Shaping a minibinder for a Pseudomonas GATA-type domain

How do you grip a protein surface where charged side chains and exposed backbone lie among scattered hydrophobic groups? Water already suits the polar parts, so a binder has to repay each one it buries with a suitable partner. That is the problem posed by our target, a GATA-type domain-containing protein from Pseudomonas. Every structure and binding effect here is computed, and none is measured.

Here is the target: MNCYICGVEAEAAYPYDGGERVTCRDCGVYQITDAVLRELGPRQLSLVGMREDLHRQRQIDAKLVADINTETVIWA

And here is the helical minibinder we start from: ESFTMRVLNILREAAEALGFTPEERRKAQRVVQLLQQNQGLLRQIAAASGGDRRRLNEIKNRNNSEIGDLLYEIRQSQRRRAQQ

Predicted complex (target, then binder):
Amino acid sequence: MNCYICGVEAEAAYPYDGGERVTCRDCGVYQITDAVLRELGPRQLSLVGMREDLHRQRQIDAKLVADINTETVIWA
Amino acid sequence: ESFTMRVLNILREAAEALGFTPEERRKAQRVVQLLQQNQGLLRQIAAASGGDRRRLNEIKNRNNSEIGDLLYEIRQSQRRRAQQ
Repeated sequence: MNCYICGVEAEAAYPYDGGERVTCRDCGVYQITDAVLRELGPRQLSLVGMREDLHRQRQIDAKLVADINTETVIWA
Repeated sequence: ESFTMRVLNILREAAEALGFTPEERRKAQRVVQLLQQNQGLLRQIAAASGGDRRRLNEIKNRNNSEIGDLLYEIRQSQRRRAQQ
């Protein structure tokens, strides 16, 4: 499957706790919620914005997997 | 757990670890204010469409970016103090 952010083939993607956990070599490991996934048909994630947000989350707390959810999502 | 709860937990842990200087406290208070603004924005976004929804999302995104910057600044300030 392809990364939801950049479209590169993901190294791994599997269901996880109300969403999916994705490993992308270029965007890193992240979780994305079912709520955001349901909007992806008509909408796309911002490549630059979403990567910047995930980076900030990892800087704030390296122990937690960065999360794409309705509070933090950045649309193109 | 929500992004709001993650941020509040980070602030609580930072305060418990080293306390806040007046400058760190001002930044923490600003984070809380931005979180409160975003709660209102999320409700408005849910009710909005088209250009209004896009504009509201841009404000939310800017607030989240400022929150991240402030949390990073608090952490770096505490790290410098801990090295003294």

Each variant makes one swap in the running best, which at the outset is this starting design.

We begin with F3K. The binder's Phe3, in helix 1, rests against the target's Glu71 and Thr72, and its backbone hydrogen-bonds to that glutamate. Against the running best, F3K is predicted to leave a far poorer binder. No reliable bound arrangement emerges, so we keep Phe3. Presumably a flexible, charged chain cannot replace the ring's flat packing surface.

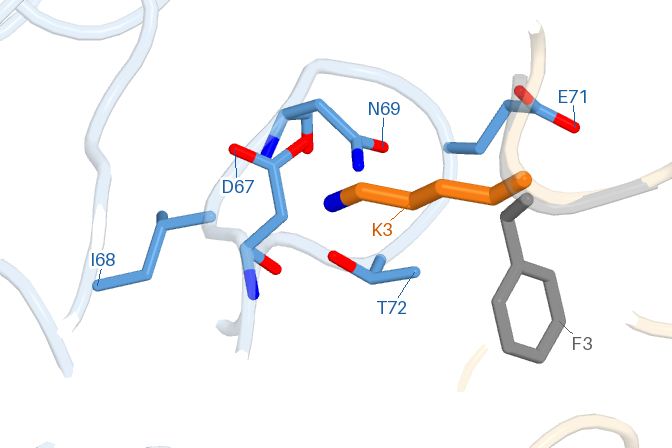
F3K is overlaid on the earlier pose near target Asn69, Glu71 and Thr72, with the old side chain gray, the new one orange and target residues blue. Only one of the repeated predictions is pictured each time, with dashes for its possible hydrogen bonds; some don't hold up in repeat predictions, and the text doesn't count them.

Now take E1D, which shortens the binder's Glu1, a loop residue with no steady hold on the target. The prediction flags a possible large loss of affinity. The complex becomes uncertain, and Glu1 stays. The contacts do not explain why so mild a swap costs so much.

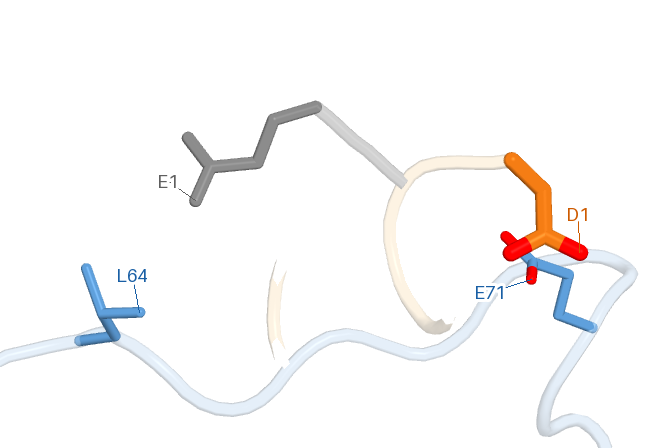
E1D is overlaid on the earlier pose beside target Leu64 and Glu71.

K60L takes us to helix 3, where the binder's Lys60 hydrogen-bonds to the backbone of target Val73. This swap is expected to strongly disfavor complex formation. The binder cannot be placed with any confidence, and we set the variant aside. Leucine has no side-chain donor, which may leave that stretch of backbone without a partner.

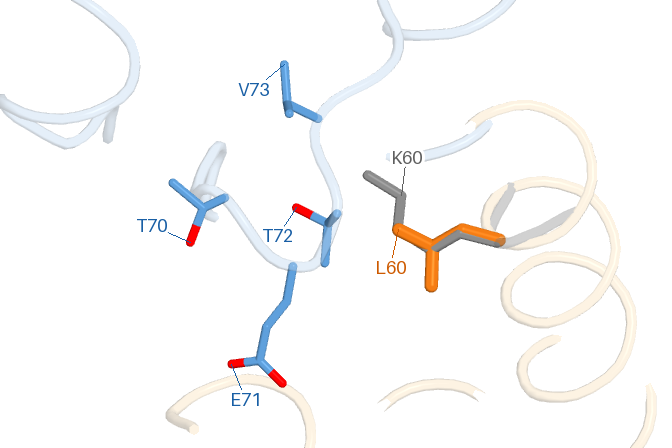
K60L is shown on the earlier pose with target Thr70 through Val73.

K60T puts a small polar residue in place of that same lysine and its bond to target Val73. The substitution sharply reduces predicted affinity, again with no dependable structure, so Lys60 remains. Threonine can donate a hydrogen bond but is short. Together, these two variants suggest that the position needs both reach and a donor.

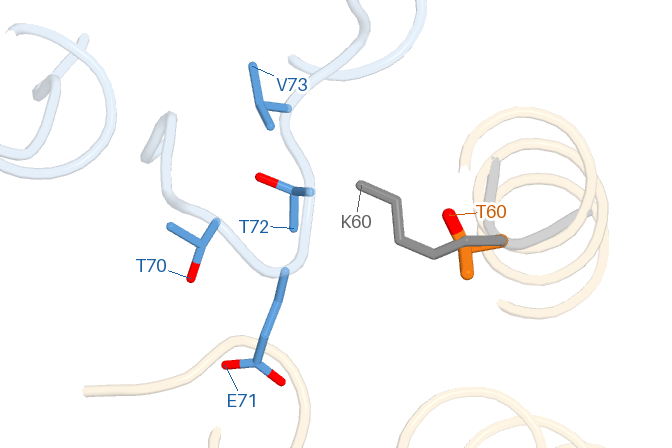
K60T is shown on the earlier pose with target Thr70 through Val73.

Further along helix 3 comes R75Q. The binder's Arg75 lies against target Ile60 and hydrogen-bonds to the backbone there and at Gln59. If we make this swap, binding is predicted to be better, and the variant becomes the running best. Gln75 keeps the packing and backbone bond at Ile60, while binder Arg6 gains a hydrogen bond to target Gln57. A neutral amide may do the local job at a lower cost in shedding water.

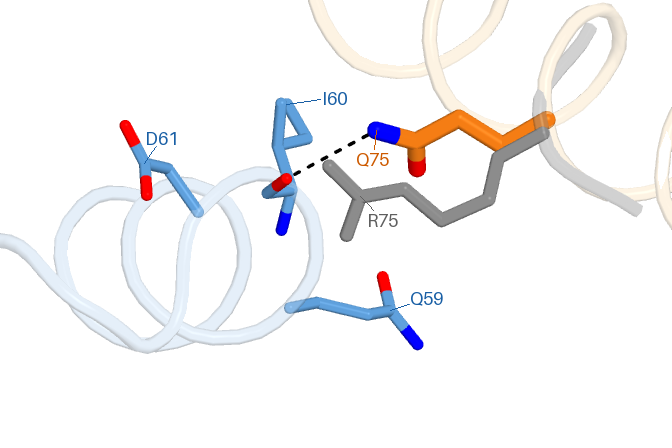
R75Q appears with target Gln59, Ile60 and Asp61.

With E1S we return to the binder's Glu1, which now just grazes target Leu64. Our model estimates that E1S boosts binding, so we carry it forward with R75Q. Ser1 sits against target Glu71 and hydrogen-bonds to it, and the backbone of binder Ser2 bonds to it as well, although the new Arg6 bond to Gln57 is lost. A small neutral residue probably lets the start of the helix approach a carboxylate that glutamate or aspartate would repel.

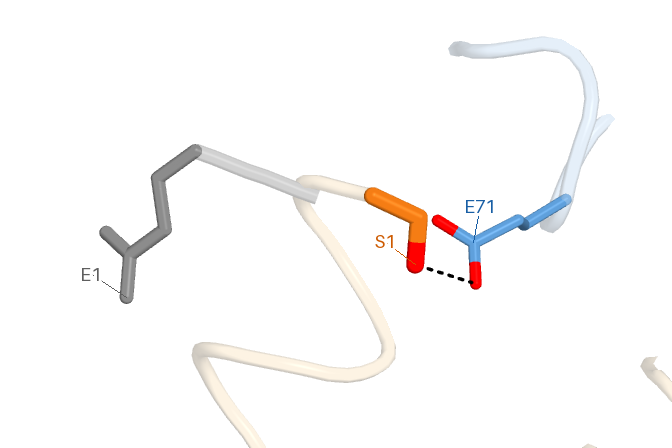
E1S appears beside target Glu71, with the old binder overlaid on the new pose.

F3K comes up again in this new background, where the binder's Phe3 still contacts target Glu71 and Thr72. Compared with the running best, it is predicted to give a much poorer binder, with no trustworthy placement. The added bonds nearby apparently cannot make up for losing the ring, and Phe3 stays.

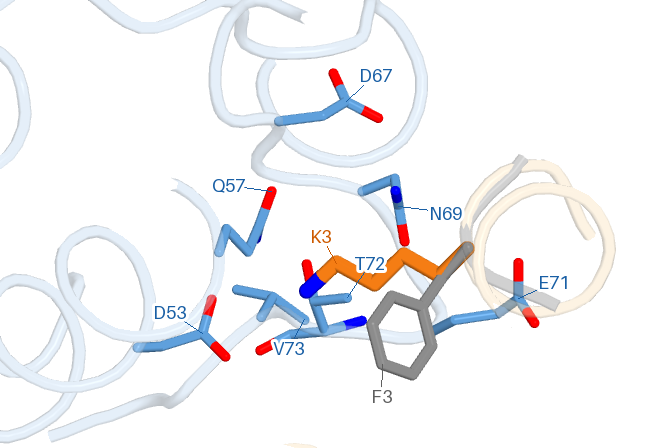
F3K is overlaid on the earlier pose among target Gln57, Asn69, Glu71 and Thr72.

E13L replaces the binder's Glu13, a helix 1 residue that only brushes target Lys63. Here the calculation flags a possible steep drop in affinity. It finds no convincing complex, and we retain the glutamate. Lost attraction to the lysine could contribute, but such a faint contact hardly explains the size of the effect.

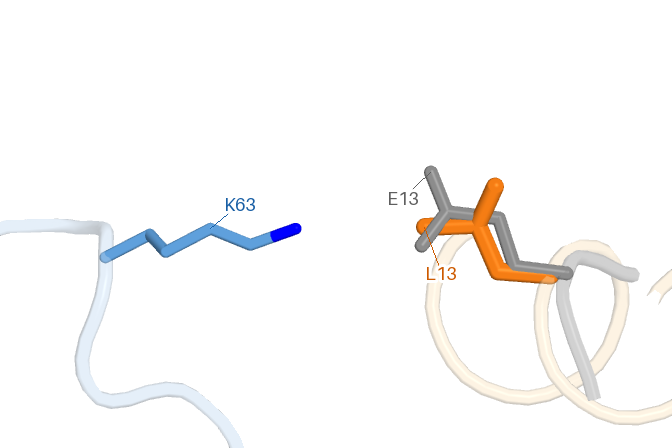
E13L is shown on the earlier pose next to target Lys63.

In helix 2, L42A trims the binder's Leu42, which leans on target Glu71. In the model, L42A heavily disfavors complex formation. The binding geometry is left unresolved, so Leu42 is kept. Glutamate has a hydrocarbon stem beneath its charge, and leucine may cover it in a way that alanine's methyl group cannot.

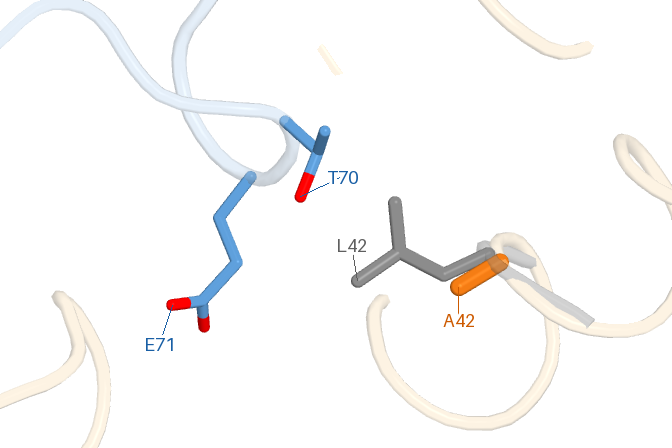
L42A is shown on the earlier pose with target Thr70 and Glu71.

Consider G68Y. The binder's Gly68, in helix 3, makes only glancing contact with target Arg56 and Ile60. The substitution greatly enhances predicted affinity and joins the running best. Tyr68 nestles against Asp53, Arg56, Gln57 and Ile60 on the target helix and hydrogen-bonds to Asp53. Elsewhere, binder Asp69 gains a salt bridge to target Arg56, and binder Lys60 adds a bond to the backbone of target Glu71. The ring seems to fill space that glycine leaves empty, while its hydroxyl suits the polar rim.

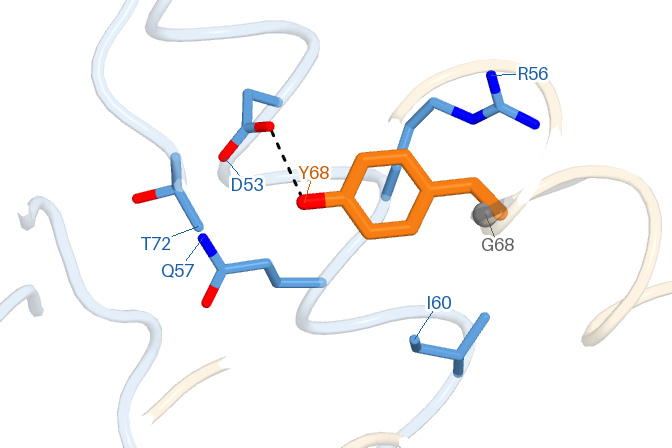
G68Y appears among target Asp53, Arg56, Gln57 and Ile60.

Y68A then exchanges that tyrosine, with its packing along the target helix and its bond to Asp53, for alanine. With this swap, binding is expected to be far poorer. No credible complex results, and Tyr68 stays. Alanine is an excellent helix former, so tyrosine's advantage probably comes from its side-chain contacts more than from simply replacing a flexible glycine.

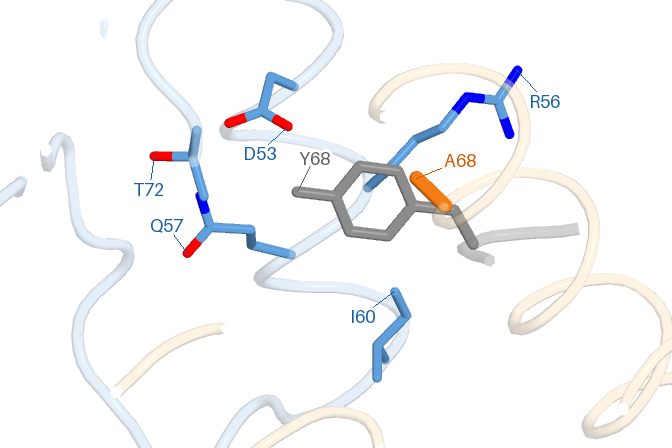
Y68A appears among target Asp53, Arg56, Gln57 and Ile60.

L71V shortens the binder's Leu71, which presses on target Ile60 from helix 3. Our model estimates that binding hardly changes, and the running best stands. Val71 still reaches Ile60, and binder Ile10 picks up contact with target Asp61. A somewhat smaller hydrophobic group appears sufficient here.

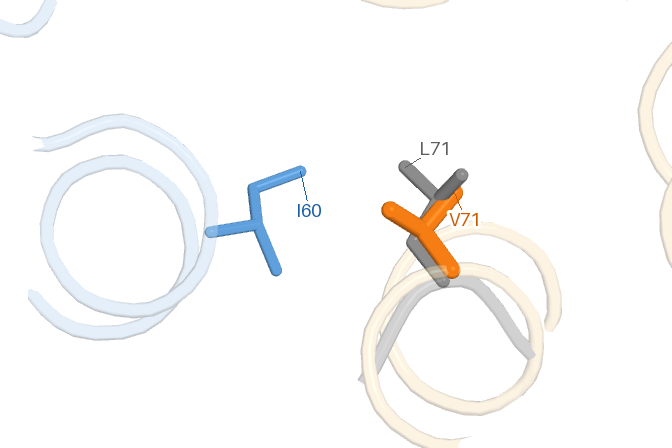
L71V is drawn beside target Ile60.

Back in helix 1 we have R6Y. The binder's Arg6 lies along target Leu64 and hydrogen-bonds to the backbone of Val65. Against the running best, R6Y is predicted to make a poorer binder, so we keep arginine. Tyr6 touches target Asp61 and Leu64, but the backbone bond is gone, and binder Tyr68 loses its packing with target Ile60. The ring's contacts seem not to repay those losses.

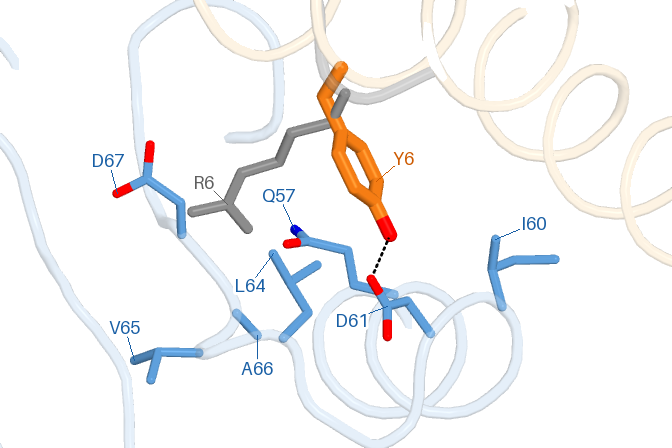
R6Y is drawn with target Ile60, Asp61, Leu64 and Val65.

N64W puts a large ring in place of the binder's Asn64, which hydrogen-bonds from helix 3 to the backbone of target Glu71. The prediction points to possibly no change in affinity, and the swap is not carried forward. Trp64 preserves that bond and lies against target Glu71 and Thr72. Binder Phe3 gives up packing against Glu71 while gaining target Gln57 and Asn69, binder Ile10 reaches target Asp61, and binder Ser65 loses a hydrogen bond to target Arg56. The gains and losses may simply cancel.

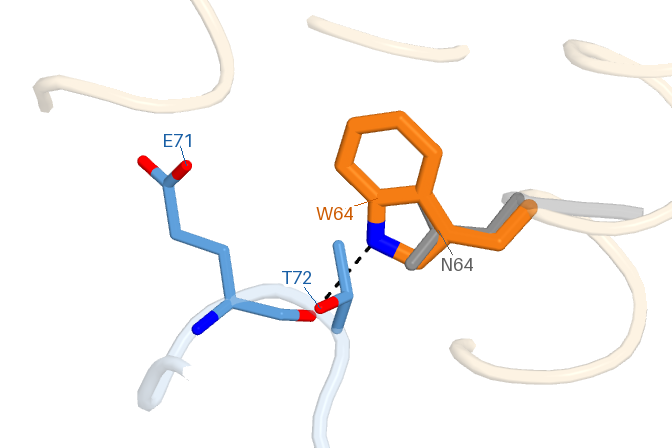
N64W is drawn with target Glu71 and Thr72.

R54D reverses the charge of the binder's Arg54, a helix 3 residue that scarcely meets target Ala76. It is expected to leave complex formation about as favorable as before, so Arg54 remains. Asp54 forms a salt bridge with target Arg43, but hydrogen bonds disappear between binder Lys60 and the target's Glu71 backbone, and between binder Ser65 and target Arg56. Those losses plausibly offset the new pair.

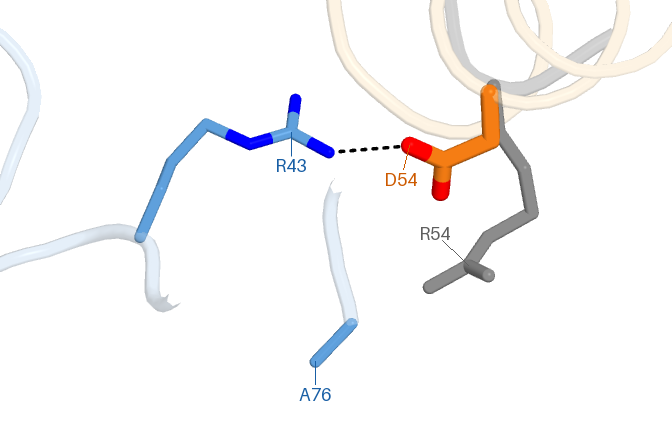
R54D appears with target Arg43 and Ala76.

I10V removes a carbon from the binder's Ile10, which meets target Ile60 from helix 1. The substitution is roughly neutral for predicted affinity, and we stay with isoleucine. Val10 only skims target Ile60 and Asp61, which suggests that close packing from this position adds little.

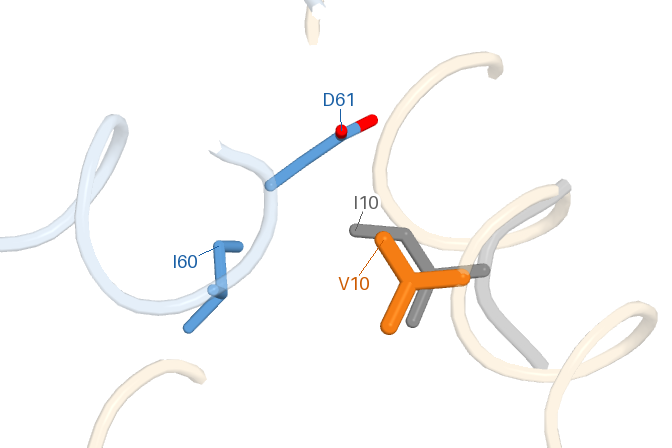
I10V appears beside target Ile60 and Asp61.

F3S brings a small hydroxyl group to the spot where the binder's Phe3 lies against target Glu71 and Thr72. If it is made, binding is predicted to be far poorer, so Phe3 is retained. Ser3 keeps the backbone bond and contact with Glu71 and adds a hydrogen bond to target Asn69, while binder Tyr72 meets target Ile60. But the Thr72 packing goes, binder Ser2 loses its bond to Glu71, and binder Tyr68 lets go of target Asp53. With lysine also faring badly, the inference is that the phenyl ring helps seat the wider interface.

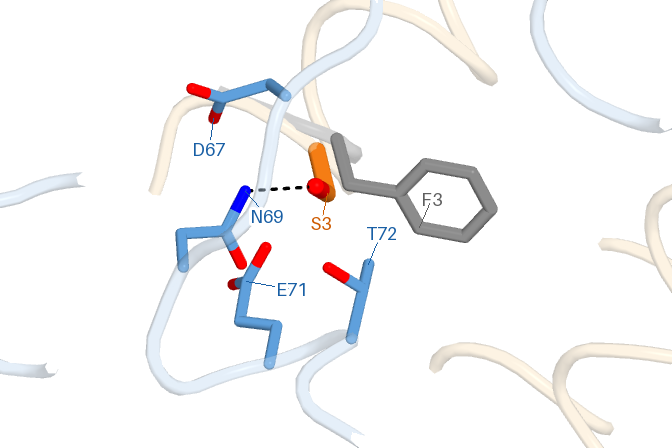
F3S is drawn among target Asp67, Asn69, Glu71 and Thr72.

R53D reverses another charge in helix 3. The binder's Arg53 forms a salt bridge with target Glu39, yet also lies against the positively charged target Arg43. Our model estimates that R53D leaves binding about the same, and the running best holds. The new aspartate pairs with Arg43, removing the like-charge contact but giving up Glu39. It looks like an even trade of partners.

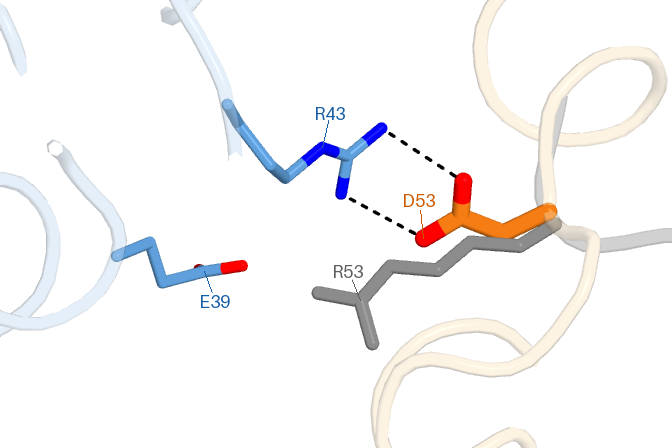
R53D is drawn with target Glu39 and Arg43.

The best design overall therefore carries R75Q, E1S and G68Y. It is predicted to bind far better than the start, and its interface is modelled with confidence.

Here is its sequence: SSFTMRVLNILREAAEALGFTPEERRKAQRVVQLLQQNQGLLRQIAAASGGDRRRLNEIKNRNNSEIYDLLYEIQQSQRRRAQQ

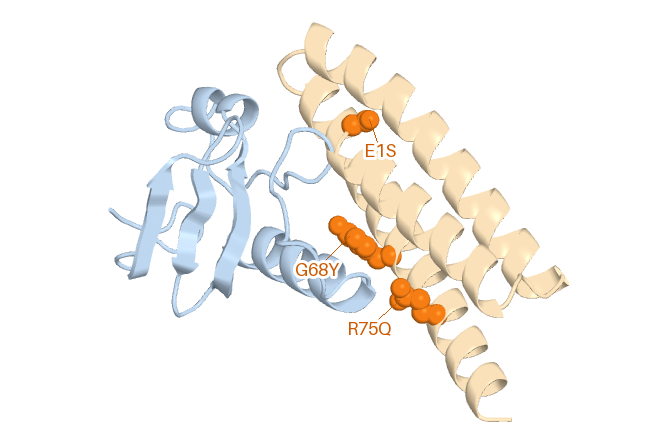
The whole final complex shows the target in pale blue and the binder in pale orange, with the side chains changed by E1S, G68Y and R75Q as orange spheres.

So what does this target want from a binder? Around its Glu71 loop, the predictions favor hydrogen-bond donors backed by hydrophobic packing. The backbone of binder Ser2, Phe3 and Thr4 bonds to that glutamate, while the Phe3 ring and Leu42 lie against it. Serine is preferred to an acid at binder position 1, although its own contact does not persist in the final model. Exposed target backbone is best served by long donors at binder positions 6 and 60.

Along the target helix from Asp53 to Ile60, the predictions favor a large aromatic with a polar tip at binder position 68, and glutamine over arginine at 75. They leave the binder room for valine at 10 or 71 and tryptophan at 64, and they show no clear reward for a new salt bridge to target Arg43. They advise against replacing the binder's Phe3 ring with a polar or charged group, cutting Leu42 or Tyr68 down to alanine, or giving up the bonds that Arg6 and Lys60 make to target backbone. They also disfavor aspartate at binder position 1 and leucine at 13, so a residue with little visible contact is not necessarily free to change.